User: A phenylalanine on one of the target's helices meets the second and third helices of my 63-residue minibinder. The target is a MAE-28990/MAE-18760-like HEPN domain-containing protein from Bacillota.

Target: MDIINEDYVSFYTDWFNGRDKAMDFLERCYEVPNGNFIPLRLANKLARVIIFSDFCMTHKRGNRSVQIFLWMALIESIEYIYFPDKDSQKVDKLSVILCFFRNYISTEDKDLLLQNLRRSISDDRFDKTKEINIDIIARILYSIRNEFAHGLDFHTSLFSDSNNDVWLETVKLKEFKKDGKEERHYEMSITHQQLRSIIIRSFINLIEEELLK

Starting binder: SEEEREIRAYLTQLEPRQLLMAFMDGIADALPPDNSPAEQQRGRNTLQIGAGLFIEIIRNLSD

Structure prediction before any mutation:
């Protein structure tokens, strides 16, 4: 039986009702119920990646898009936890992220995200009444991830620095039409801290679901 | 390119937290319009190479 890392206990204490509940959660993962190692690997990965990503906050000119990049990489890593030998060129990273957002974000957290997403269209010809859905949020966050992974050609960090929170104010999502390029602009008023919390809670939901199998 | 190889060799030697700080410094080189084109290109190369290294680190984090 593996020794539970105290840093992970401390991390999970914030997301459960105290240290005892966090320890109960980690012990359930580490007991490898029914020979299933997936909960243990997910729980360790979440704690390691979030703790690592928080180190961005120690940099004077910290860019919150870097944390988002690391959180998207965390979600992508779910595929390799389930399929450790899979060729990285065969992973559909967007599909992994879409699946995560659809299936593991709670109804309450989805409502929070969607209430704080507004479509801003720079061209009056676009339909301003089109329904906003969770897939759009996943695609926005994936586009931020891609700008870092493919040689950052655009400014993606339009965050506000007010009140110890950072807002993601404007994100461009390119869509092609038959006659040319279209840019759709979205405004998100959700704070960076709210997004961090939603990702952590959703990842814990995945782990809890895996524990029931 | 030779610069890309030099950047990769340097970044690969760093501990993960040092790599993150070097990556954040790459943003500071790439984004300001007042930096020289050479500084901006070095920043962009650092970001591209660093992002690739972080994806591998996160993928391969296991006990």
């Amino acid at each position: 039986m593996d020794i539970i890392n105290e840093d992970y206990v401390s991390f999970y204490t914030d997301w459960f009702n105290g240290r005892d509940k966090a320890m109960d959660f980690l012990e359930r993962c580490y007991e490898v119920p029914n020979g299933n190692f997936i909960p243990l690997r997910l729980a360790n990965k979440l704690a390691r990646v979030i703790i690592f990503s928080d180190f961005c906050m120690t940099h004077k000119r910290g860019n919150r898009s870097v944390q988002i990049f690391l959180w998207m990489a965390l979600i992508e890593s779910i595929e390799y936890i389930y399929f450790p030998d899979k060729d990285s060129q065969k992973v559909d990273k967007l599909s992994v992220i879409l699946c995560f957002f659809r299936n593991y974000i709670s109804t309450e957290d989805k409502d929070l995200l969607l209430q704080n997403l507004r479509r801003s269209i720079s061209d009056d010809r676009f339909d301003k009444t089109k329904e906003i859905n969770i897939d759009i949020i996943a695609r926005i966050l994936y586009s931020i991830r891609n700008e870092f992974a493919h040689g950052l050609d655009f400014h993606t960090s339009l965050f506000s620095d007010s009140n110890n929170d950072v807002w993601l104010e404007t994100v461009k999502l390119k869509e092609f039409k038959k006659d040319g390029k279209e840019e759709r602009h979205y405004e998100m008023s959700i704070t960076h801290q709210q997004l961090r919390s939603i990702i952590i809670r959703s990842f814990i939901n995945l782990i809890e679901e895996e524990l029931l199998k | 390119s030779e610069e890309e190889r030099e950047i990769r060799a340097y970044l690969t030697q760093l501990e993960p937290r040092q790599l993150l700080m070097a990556f954040m410094d790459g943003i500071a080189d790439a984004l300001p319009p007042d930096n020289s084109p050479a500084e901006q290109q070095r920043g962009r190369n650092t970001l591209q190479i660093g992002a690739g290294l972080f994806i591998e680190i996160i993928r391969n984090l296991s006990d």

Reply: That is target Phe52. All structures and binding changes here are computed predictions, unconfirmed by measurement. Each step is compared with the template, the best design so far.

User: Binder Asp25, in helix 2, hydrogen-bonds to target His59. Does aspartate 25 to leucine raise, lower or preserve binding?

Reply: It lowers predicted binding. No reliable pose emerges, but leucine cannot form that hydrogen bond, which probably explains the loss.

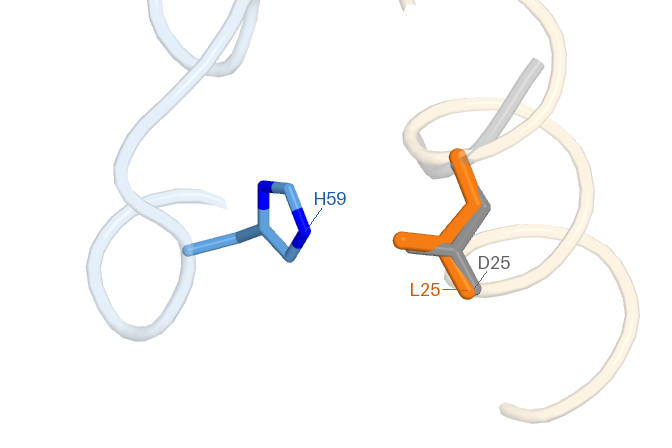
Aspartate 25 to leucine, with the old side chain gray, the new orange and target His59 blue. Each close-up shows one of several predicted models, with close polar atoms joined by dashes; the text follows the consensus of the predictions, so the two can differ.

User: Binder Pro16, in helix 2, rests on target Phe52. Imagine only proline 16 to alanine. How would affinity compare?

Reply: Predicted affinity is lower, and the binder's placement is uncertain. Proline's rigid ring may supply a fit that alanine cannot.

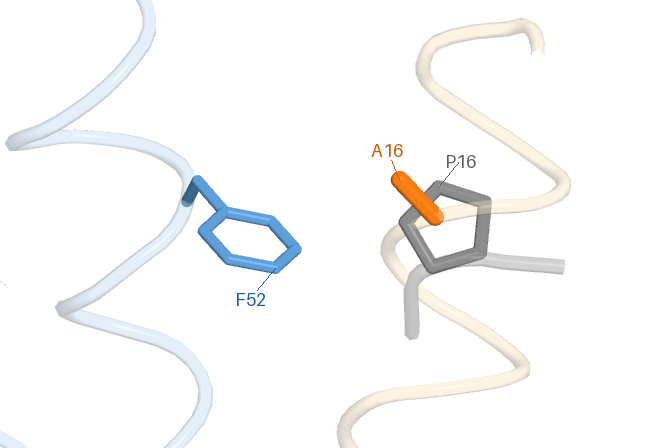
Proline 16 to alanine, with target Phe52.

User: Binder Leu20, in helix 2, contacts target Phe52, Phe55 and Cys56. Would you expect leucine 20 to alanine to destabilise the complex?

Reply: Yes, it is predicted to be greatly destabilised. There is no dependable structure, but a methyl group is probably too small to fill this hydrophobic patch.

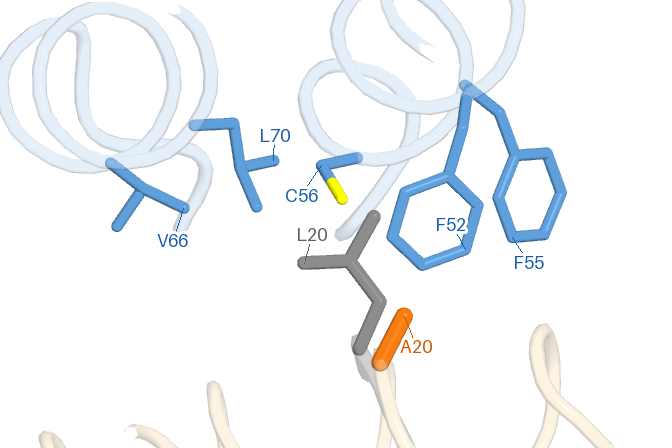
Leucine 20 to alanine, with target Phe52, Phe55, Cys56, Val66 and Leu70.

User: Binder Phe23, in helix 2, lies against target Val66 and Phe148. Is phenylalanine 23 to asparagine harmful or helpful?

Reply: Very harmful, the predictions suggest, with no clear binding arrangement. A small polar amide is presumably a poor partner for these nonpolar residues.

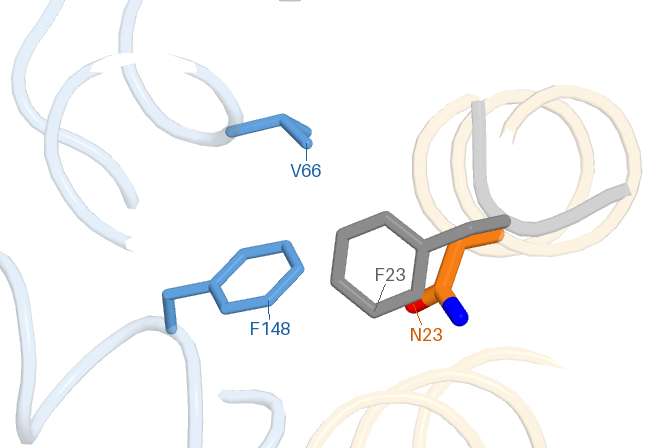
Phenylalanine 23 to asparagine, with target Val66 and Phe148.

User: In helix 3, binder Arg59 touches target Tyr80 and hydrogen-bonds to the backbone of target Lys86. Its own backbone bonds to target Lys45, which binder Asn60 grazes. Assume arginine 59 to leucine and asparagine 60 to glutamate. Is binding predicted to drop?

Reply: Yes, it is predicted to drop, so the starting binder remains the template. The pose is unresolved. Losing arginine's polar reach may matter, but neither substitution is isolated.

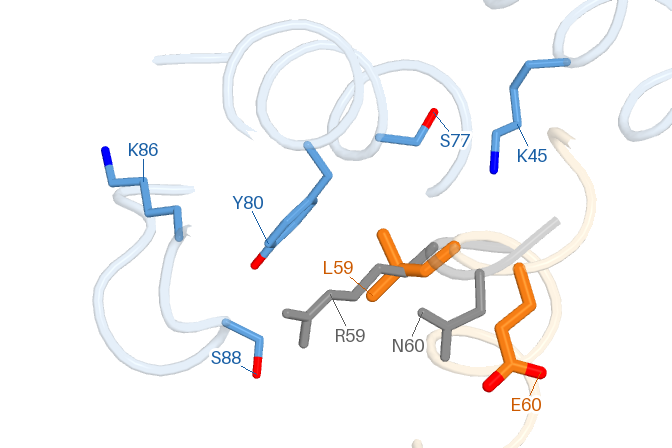
Arginine 59 to leucine and asparagine 60 to glutamate, with target Lys45, Ser77, Tyr80, Lys86 and Ser88.

User: Binder Gln48, in helix 3, only brushes target Phe148, Ala149 and Gly151. Does glutamine 48 to lysine weaken the interaction?

Reply: No, the modelled interaction tightens greatly, and this becomes the template. Lys48 settles against target His150, while binder Leu61 stops packing against target Lys45. The longer side chain plausibly reaches a ring that glutamine misses.

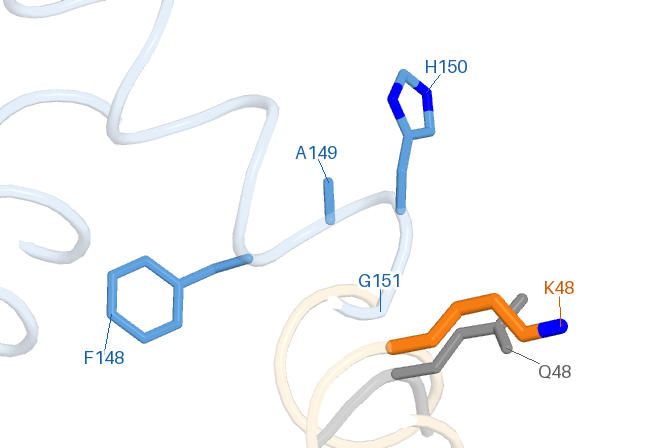
Glutamine 48 to lysine, with target Phe148, Ala149, His150 and Gly151.

User: Back to binder Leu20, against target Phe52, Phe55 and Cys56. Does leucine 20 to proline raise, lower or preserve binding?

Reply: It sharply lowers predicted binding, leaving no trustworthy pose. Like alanine, proline probably underfills the patch, and it may also distort helix 2.

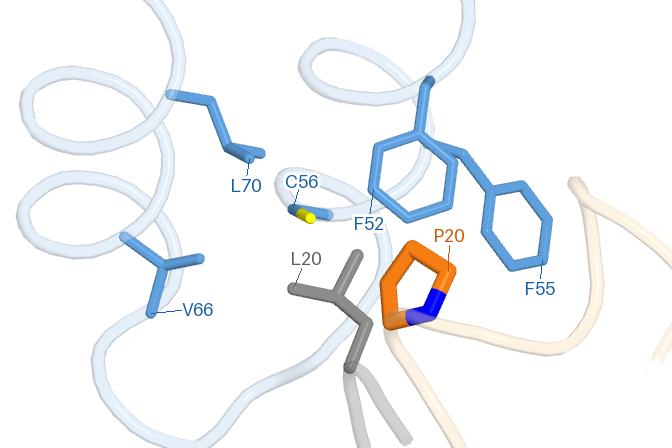
Leucine 20 to proline, with target Phe52, Phe55, Cys56, Val66 and Leu70.

User: Binder Leu47, in helix 3, touches target Leu152. With only leucine 47 to valine, how would affinity compare?

Reply: Predicted affinity is higher, so the substitution joins the template. Val47 contacts target Phe148, while binder Ile27 loses target Asn63. The compact branched side chain may fit better beside the aromatic ring.

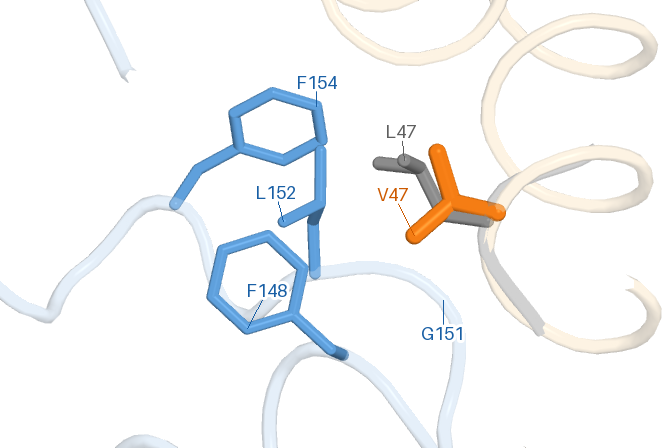
Leucine 47 to valine, with target Phe148, Gly151, Leu152 and Phe154.

User: Binder Phe54, in helix 3, sits among target Phe52, Phe69 and Leu70. Would phenylalanine 54 to leucine destabilise the complex?

Reply: No, computed stability stays about the same, and the template stands. Leu54 keeps target Phe52 and Phe69 but loses Leu70, while binder Arg17 gains target Phe52. An aliphatic side chain seems sufficient here.

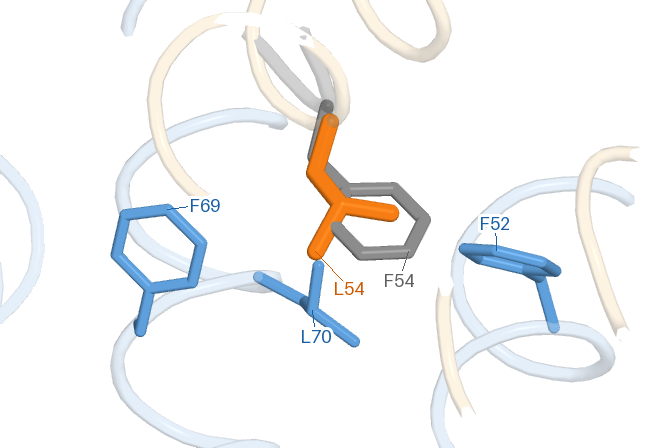
Phenylalanine 54 to leucine, with target Phe52, Phe69 and Leu70.

User: Binder Arg17, in helix 2, leans on target Phe55. Is arginine 17 to tyrosine harmful or helpful?

Reply: Neither, according to the prediction, so arginine stays. Tyrosine touches the same ring, suggesting that this contact needs no positive charge.

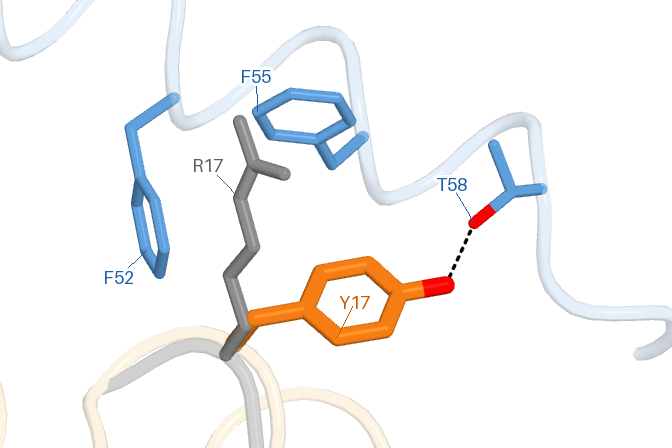
Arginine 17 to tyrosine, with target Phe52, Phe55 and Thr58.

User: Binder Phe54 contacts target Phe52, Phe69 and Leu70, and its neighbour Ile55 also meets Phe69. Assume phenylalanine 54 to tyrosine and isoleucine 55 to leucine. Does binding drop?

Reply: Yes, it is predicted to drop. Tyr54 keeps target Phe52 and Leu70 but loses Phe69, while Leu55 touches target Phe69, Ala73 and Arg145. The hydroxyl may suit this nonpolar patch poorly, though either substitution could be responsible.

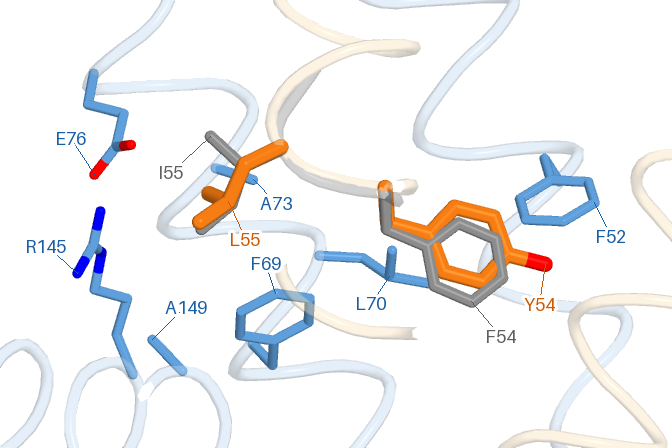
Phenylalanine 54 to tyrosine and isoleucine 55 to leucine, with target Phe52, Phe69, Leu70, Ala73 and Arg145.

User: Binder Lys48 rests against target His150. Does lysine 48 to arginine weaken the interaction?

Reply: No, the modelled interaction is essentially unaffected, and lysine stays. Arginine keeps that contact, and binder Ile27 gains target Leu152. Either long, basic side chain appears to serve.

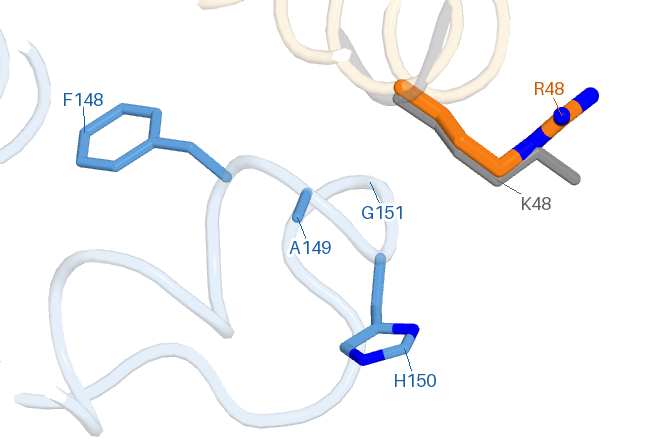
Lysine 48 to arginine, with target Phe148, Ala149, His150 and Gly151.

User: Binder Pro16 touches target Phe52, and binder Lys48 touches target His150. Does proline 16 to alanine with lysine 48 to arginine raise, lower or preserve binding?

Reply: It lowers predicted binding greatly. Both positions keep their partners, but binder Phe54 loses target Phe69. Since arginine alone is neutral and alanine also hurts the starting binder, alanine is the likelier cause. The contacts hardly explain so large a loss.

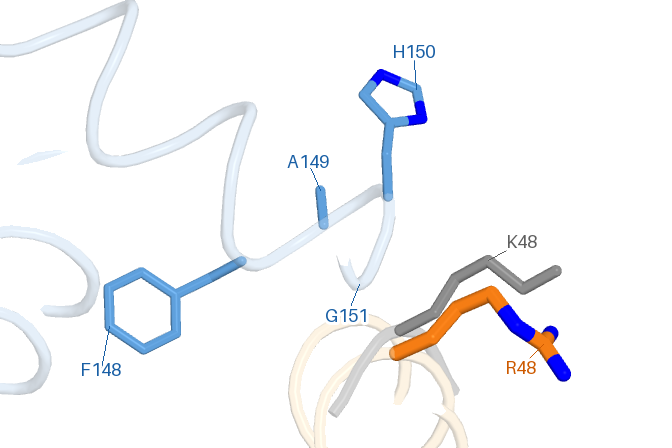
Lysine 48 to arginine, with target Phe148, Ala149, His150 and Gly151.

User: In helix 3, binder Ile57 has no steady partner, while Phe54 meets target Phe52, Phe69 and Leu70. Imagine phenylalanine 54 to leucine with isoleucine 57 to tryptophan. How would affinity compare?

Reply: Predicted affinity is higher, and both enter the template. Trp57 reaches target Phe52, and Leu54 touches target Phe52 and Phe69. Binder Arg17 gains target Phe52, and binder Phe23 gains target Phe69. Leucine alone is neutral, so tryptophan's broad ring probably supplies the gain, perhaps helped by its smaller neighbour.

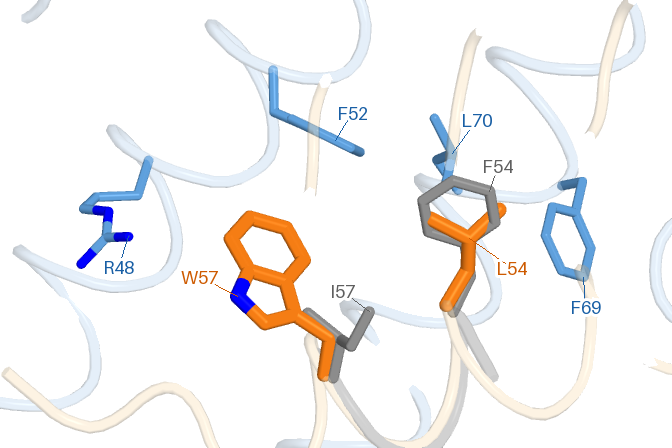
Phenylalanine 54 to leucine and isoleucine 57 to tryptophan, with target Arg48, Phe52, Phe69 and Leu70.

User: Binder Arg17 now contacts target Phe52 and Phe55. Would arginine 17 to methionine destabilise the complex?

Reply: No, predicted stability stays about level, so the template is unchanged. Methionine touches both rings, presumably standing in for arginine's nonpolar stem.

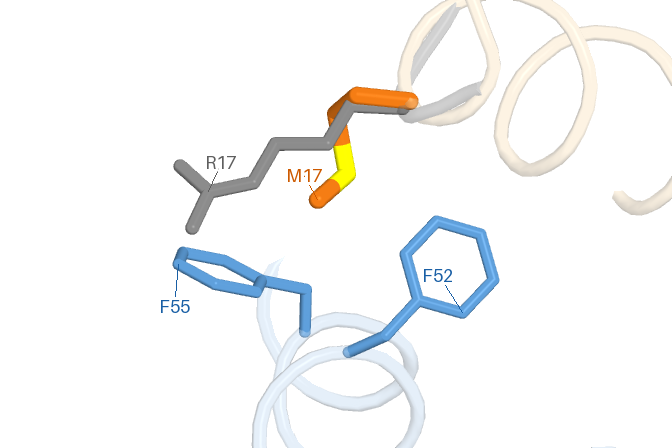
Arginine 17 to methionine, with target Phe52 and Phe55.

User: Which design is best overall?

Reply: The one carrying leucine 47 to valine, glutamine 48 to lysine, phenylalanine 54 to leucine and isoleucine 57 to tryptophan. It is predicted to bind far better than the start, with a confidently modelled interface.

Final binder: SEEEREIRAYLTQLEPRQLLMAFMDGIADALPPDNSPAEQQRGRNTVKIGAGLLIEWIRNLSD

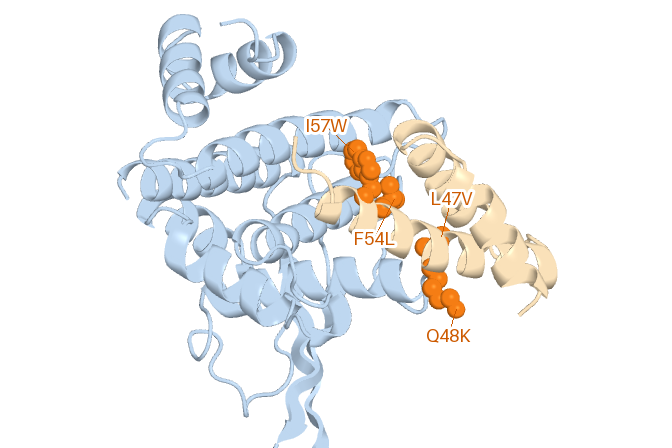
The final complex, with the target pale blue, the binder pale orange and side chains that differ from the start as orange spheres.

User: What does this target want from a binder?

Reply: The predictions favor a hydrophobic face built from two helices. In binder helix 2, that means Pro16 against target Phe52, and bulky nonpolar Leu20 and Phe23 over target Phe52, Phe55, Val66 and Phe148. Binder Asp25 adds a hydrogen bond to target His59, while position 17 accepts arginine, tyrosine or methionine.

In helix 3, they favor compact Val47 beside target Phe148, lysine or arginine at 48 against target His150, and Trp57 on target Phe52. Binder position 54 takes leucine or phenylalanine, though only leucine is modelled alongside Trp57.

They argue against alanine at binder position 16, alanine or proline at 20, a small polar residue at 23 and leucine at 25. Tyr54 with Leu55, and Leu59 with Glu60, are also pairs to avoid.